Target, Cupin type-2 domain-containing protein: MNKENLTKKLKEEGFVNVYEWHDEPDTEYPEHAHKGAAALYILEGGVALDIGDEKIELREGDRFDVPAGKSHTAKVGSTGCIFLVGEMIEGDS

Starting nanobody, numbered sequentially along the chain: DVQLQESGGGLVQAGGSLRLSCAASGSSISDFFVGWWRQAPGKEREFVARIRVGGSPLLADSVKGRFTISIDSAENTLALQMNRLKPEDTAVYYCFAFNLYMYWGQGTQVTVSS

All structures and binding outcomes here are computed predictions, not laboratory measurements.

Problem: Is L to G at position 100 of the binder harmful or helpful?

Solution: Harmful, the prediction suggests, so the starting design stays. In CDR3, L100 rests against target Y29 and F83, whereas glycine only grazes its surroundings. Removing the side chain probably leaves a hydrophobic space unfilled.

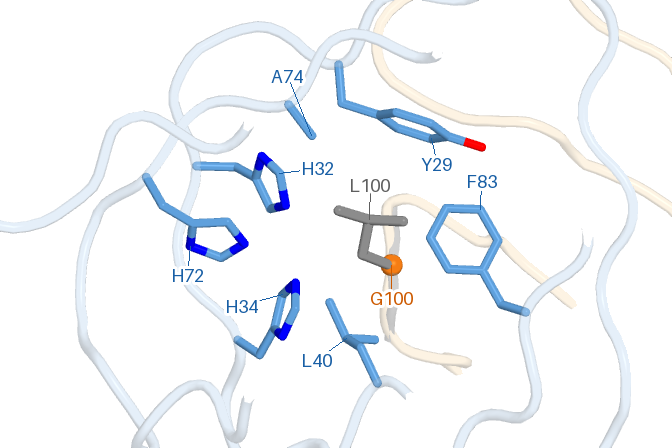
L to G at position 100 near target Y29 and F83, with the old side chain gray, the new residue orange and target residues blue. In every panel, a dashed line is a polar contact in that particular model; the discussion ignores those that don't recur across predictions.

Problem: Predict the consequence for target engagement of R to Y at position 52 with Y to L at position 103.

Solution: Much weaker engagement is predicted. In CDR2, R52 hydrogen bonds to the backbone of target E28, while binder Y103 brushes target A33, H34 and K35. The variant cannot be placed reliably, and neither substitution can be blamed alone.

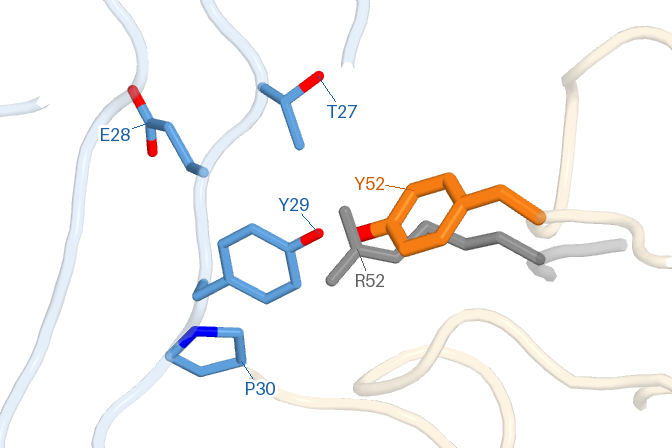
R to Y at position 52, beside target T27, E28, Y29 and P30.

Problem: What happens to binding if we go with F to V at position 98 and Y to S at position 101?

Solution: Predicted binding gets far weaker. Binder F98 lies against target Y19, W21 and Y29. Binder Y101 meets target H34, G36 and E87 and hydrogen bonds to the M88 backbone. No dependable complex emerges for the variant, plausibly because two small side chains cannot cover the surface of two rings.

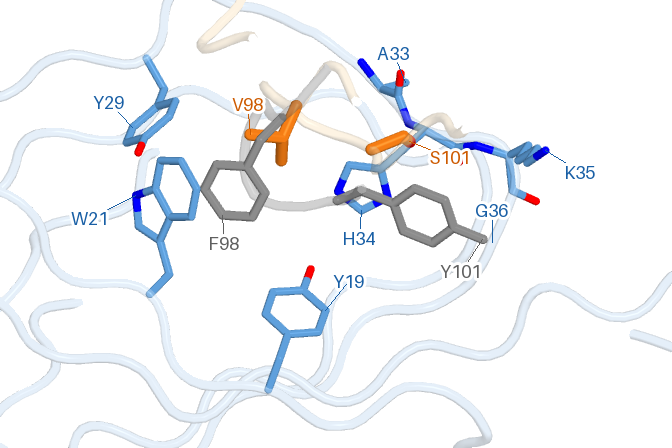
F to V at position 98 and Y to S at position 101, overlaid on the earlier pose near target Y19, W21, Y29 and H34.

Problem: Does R to V at position 52 give better affinity than the best design so far has?

Solution: No, far poorer predicted affinity. Valine's side chain cannot replace arginine's hydrogen bond to the target E28 backbone, and the binder's placement becomes uncertain. This lone substitution suggests that arginine's long, polar reach matters here.

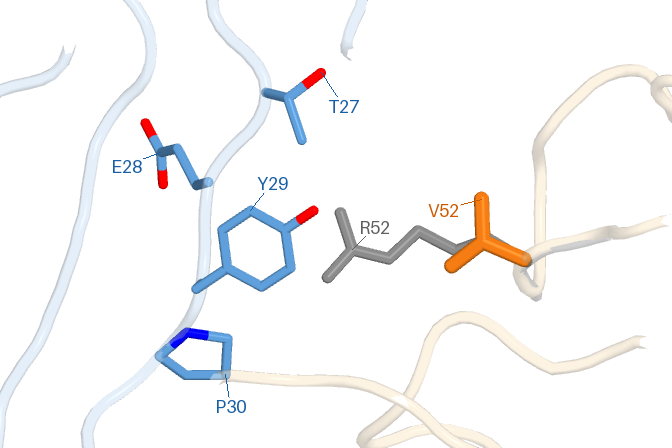
R to V at position 52, overlaid on the earlier pose near target E28 and Y29.

Problem: If we introduce L to W at position 100, should we expect the binder to improve?

Solution: No, expect a decline. Tryptophan keeps leucine's contacts with target Y29 and F83 and adds L40, V47, L49, V66, H72 and A74. These gains do not explain the result, though the bulky ring may fit this largely hydrophobic pocket awkwardly.

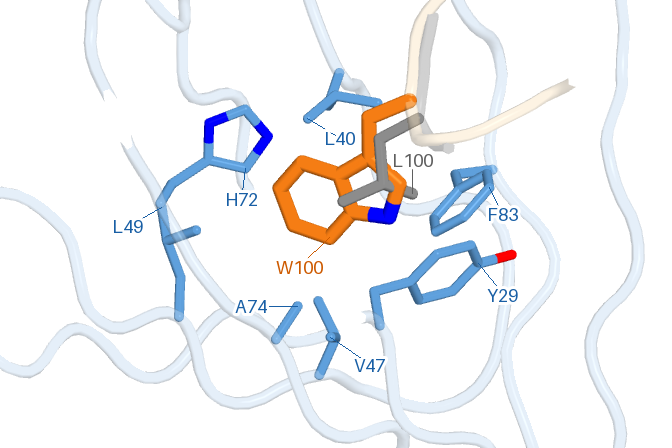
L to W at position 100, among target Y29, L40, L49, H72 and F83.

Problem: Should L to N at position 100 be considered a downgrade from the best design so far?

Solution: Yes, a large predicted downgrade. Leucine sits against target Y29 and F83, but the asparagine variant finds no convincing placement. The two side chains are similar in size, so the likely cost is burying a polar amide among nonpolar groups.

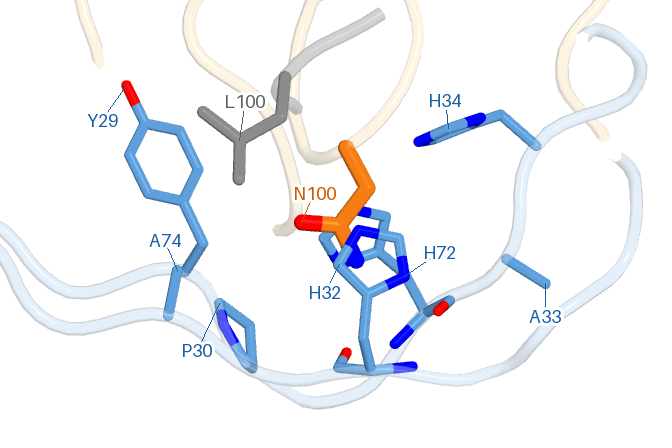
L to N at position 100, overlaid on the earlier pose near target Y29, H72 and A74.

Problem: Is L to F at position 100 with Y to E at position 101 harmful or helpful?

Solution: Very harmful, according to the prediction. Binder L100 touches target Y29 and F83, and binder Y101 touches target H34, G36 and E87. Their replacements cannot be located with confidence. Glutamate might be repelled by target E87, but its effect cannot be separated from phenylalanine's.

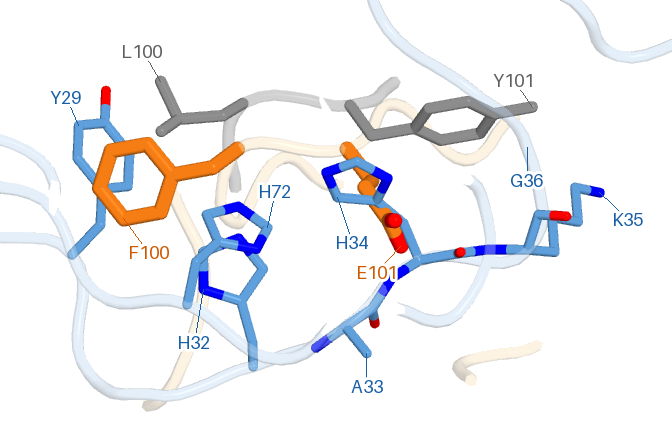
L to F at position 100 and Y to E at position 101, overlaid on the earlier pose near target Y29, H34 and G36.

Problem: Predict the consequence of N to I at position 99 for target engagement.

Solution: Stronger engagement is predicted, and this becomes the best design so far. Binder N99 touches target H32 and hydrogen bonds to it through its own backbone. Isoleucine loses that bond but lies against target Y29, P30 and H32. A nonpolar side chain seems better suited to this patch of rings.

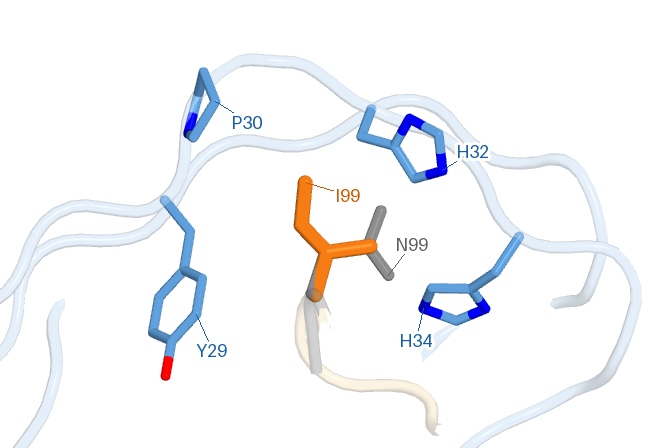
N to I at position 99, beside target Y29, P30 and H32.

Problem: What happens to binding if we go with I to V at position 99 and M to G at position 102?

Solution: Predicted binding improves, and both substitutions are carried forward. Valine keeps target Y29 and H32 but lets go of P30. Glycine gives up methionine's packing against target Y19 and W21, while its backbone still hydrogen bonds to Y19 and E87.

Binder W37 and F96 now reach target Y19, and binder F32 meets target H32. Meanwhile, binder L100 loses target Y29, and binder Y101 loses its bond to target M88. Removing methionine may let neighbours settle closer, although neither substitution is tested alone.

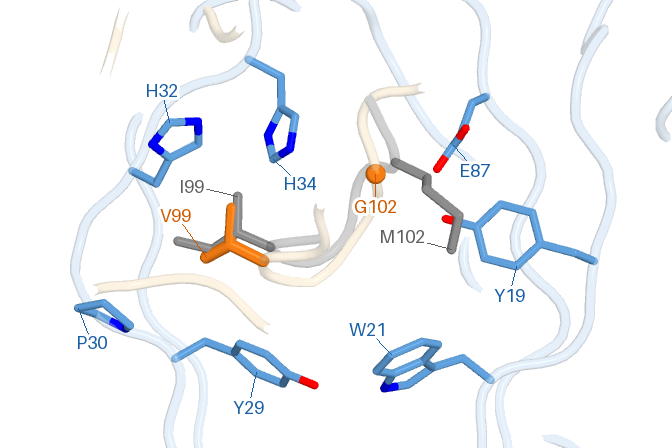
I to V at position 99 and M to G at position 102, near target Y19, W21, Y29, H32 and E87.

Problem: Does Y to L at position 101 with G to Y at position 102 give better affinity than the best design so far has?

Solution: No, poorer predicted affinity. Binder Y101 by now touches target H34, G36, A37, A38, V66 and E87, with hydrogen bonds to H34 and G36. Leucine keeps only the packing against H34, A38 and E87. Binder Y102 meets target Y19, E20 and W21 and bonds to the E20 backbone, but forfeits glycine's backbone bonds to Y19 and E87. Either loss could be responsible.

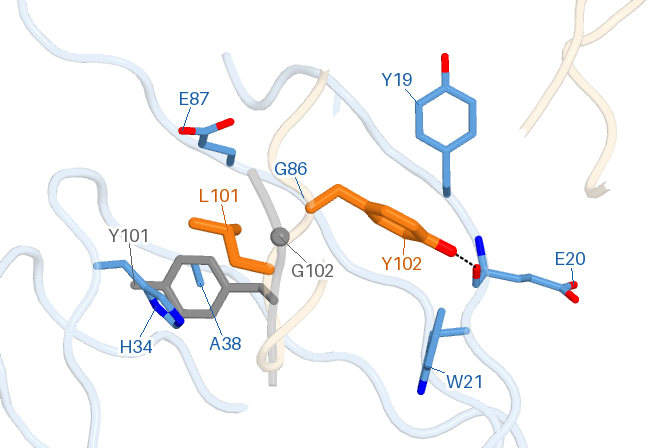
Y to L at position 101 and G to Y at position 102, near target Y19, E20, H34 and E87.

Problem: If we introduce V to Q at position 99 and Y to L at position 101, should we expect improvement?

Solution: No, expect a steep decline. Glutamine keeps target H32 and makes a backbone bond to H34, but lacks valine's contact with Y29. Leucine retains much of tyrosine's packing, losing target V66 and the bonds to H34 and G36. Polarity at 99 and the missing ring at 101 may both contribute.

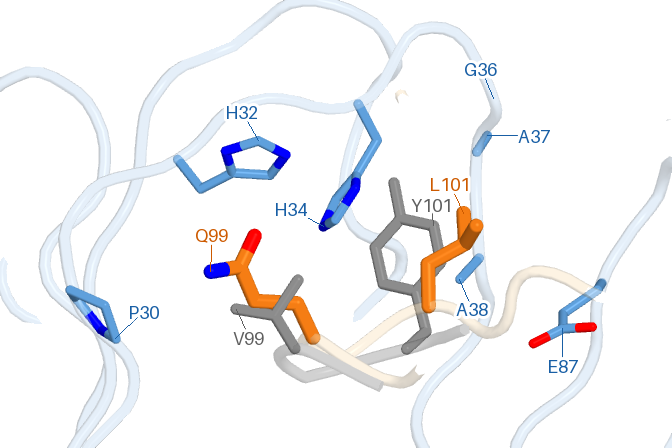
V to Q at position 99 and Y to L at position 101, near target H32, H34, G36 and E87.

Problem: Should the variant with Y to G at position 101 be considered a downgrade?

Solution: Yes, a predicted downgrade. Tyrosine's broad packing and hydrogen bonds give way to glancing contact with target Y19, H34 and E87. Binder L100 also loses target L40, L49 and H72 while regaining Y29, suggesting that tyrosine helps hold its neighbour in the pocket.

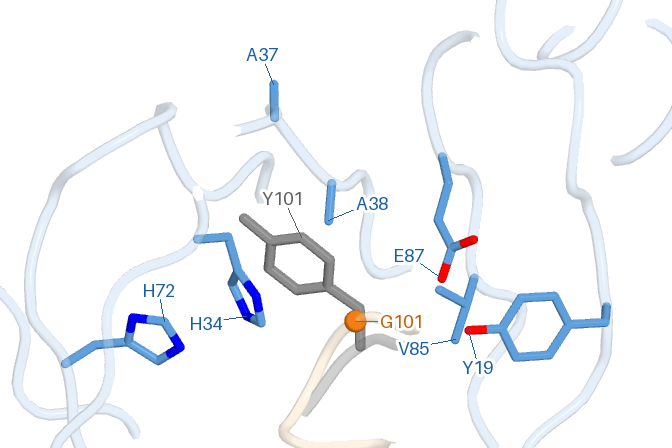
Y to G at position 101, near target Y19, H34, A38 and E87.

Problem: Is F to N at position 33 with F to L at position 98 harmful or helpful?

Solution: Very harmful to modelled binding. In CDR1, F33 spans target W21, T27 and Y29, whereas asparagine reaches only W21. Leucine at 98 keeps phenylalanine's partners, target Y19, W21 and Y29. Binder D1 and D31 also lose target K35 and P30, respectively. This aromatic patch may prefer aromatic partners, but each substitution's share is unknown.

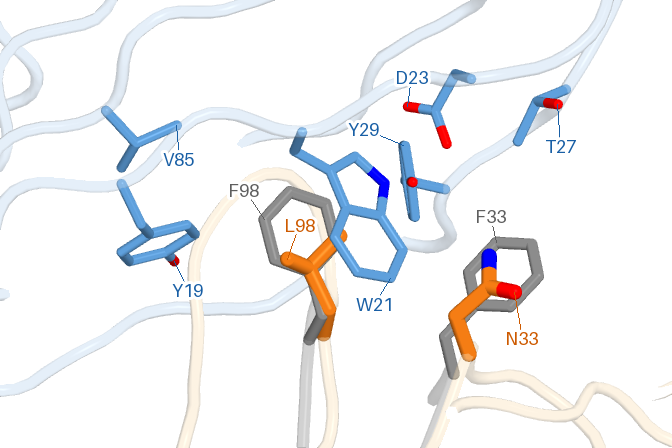
F to N at position 33 and F to L at position 98, near target Y19, W21, T27 and Y29.

Problem: Predict the consequence of Y to L at position 103 for target engagement.

Solution: Expect much weaker engagement. In the best design so far, Y103 lies against target H32 and H34 and hydrogen bonds to H32. Leucine, with neither ring nor hydroxyl, keeps only H34. Binder D1 also loses target K35, and binder Y101 its backbone bond to target H34, so tyrosine may brace this whole region.

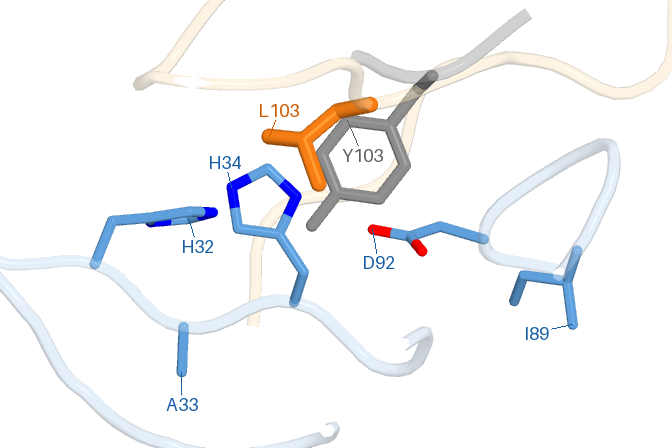
Y to L at position 103, beside target H32, A33 and H34.

Problem: What happens to binding if we go with S to G at position 27 and Y to I at position 101?

Solution: Predicted binding gets weaker. Binder S27 only skims target H32, and glycine makes no lasting contact. Isoleucine touches target H34, A38 and E87 without tyrosine's hydrogen bonds or wider reach, and binder L100 loses target L49 and H72. The contacts point toward position 101, but an effect of glycine on CDR1 cannot be excluded.

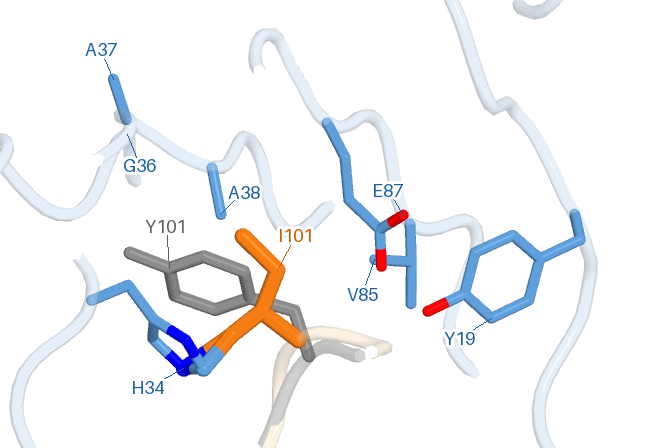
Y to I at position 101, near target H34, G36, A38 and E87.

Problem: Does F to A at position 33 with Y to I at position 103 give better affinity than the best design so far has?

Solution: No, far poorer computed affinity. Alanine keeps target W21 but loses T27 and Y29. Isoleucine still meets target H32 and H34, without tyrosine's hydrogen bond to H32. Both substitutions remove aromatic surface, and either or both may account for the drop.

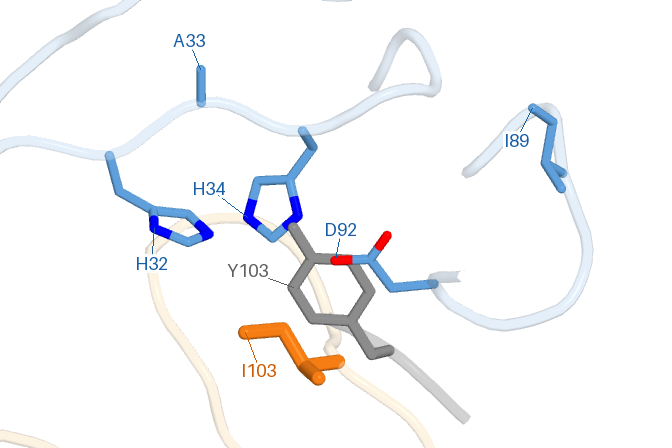
Y to I at position 103, beside target H32, A33 and H34.

Problem: If we introduce R to Y at position 50 and L to F at position 100, should we expect improvement?

Solution: No, expect a large decline. Like arginine, tyrosine at 50 touches target W21 and bonds to the H22 backbone. Phenylalanine keeps leucine's partners, target L40, L49, H72, A74 and F83, and adds Y29. These local contacts do not explain the drop, though binder D1 and D31 lose target K35 and P30. Lost positive charge or a crowded pocket might contribute.

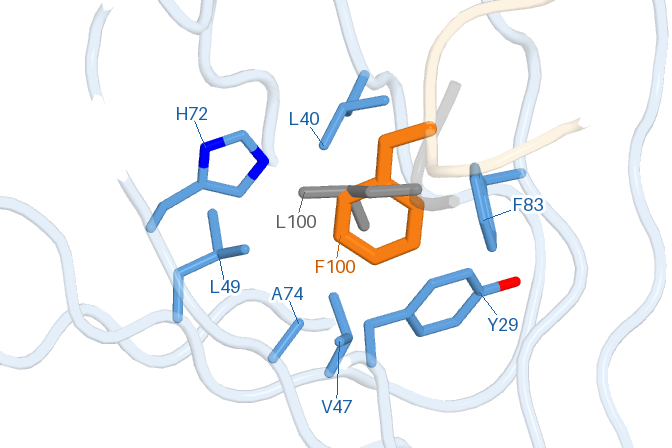
L to F at position 100, among target Y29, L40, L49, H72 and F83.

The best design overall carries N to V at position 99 and M to G at position 102, and is predicted to bind far better than the start: DVQLQESGGGLVQAGGSLRLSCAASGSSISDFFVGWWRQAPGKEREFVARIRVGGSPLLADSVKGRFTISIDSAENTLALQMNRLKPEDTAVYYCFAFVLYGYWGQGTQVTVSS

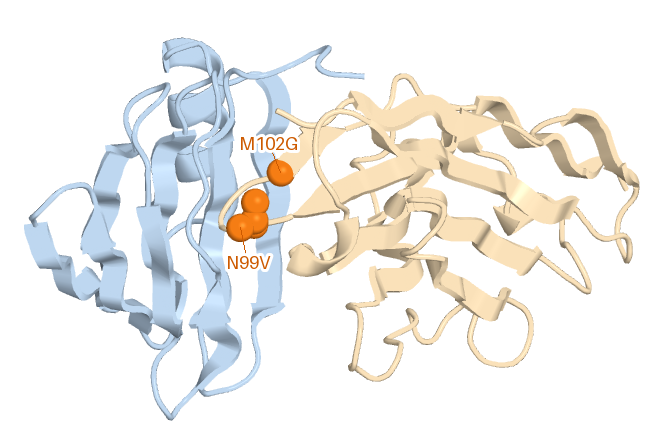
The whole final complex, with the target pale blue, the binder pale orange and side chains that differ from the start as orange spheres.

The predictions favor an interface carried mainly by CDR3. At binder position 99, they favor a branched, nonpolar side chain against target Y29 and H32. Valine there does best paired with glycine at 102, whose backbone bonds to target Y19 and E87. Position 100 suits leucine, in the pocket lined by target L40, L49, H72, A74 and F83. Positions 101 and 103 suit tyrosines, which combine packing with hydrogen bonds around target H32, H34 and G36.

Around this core, the predictions favor keeping binder R52 for its bond to the target E28 backbone. They also support keeping binder F33, F98 and R50 against the aromatic patch around target W21, although that evidence comes only from paired substitutions.

They disfavor a tiny, polar or bulky residue at 100, valine at 52, and replacing the interface's aromatic rings with smaller side chains. Extra contacts alone are no reason to expect stronger binding.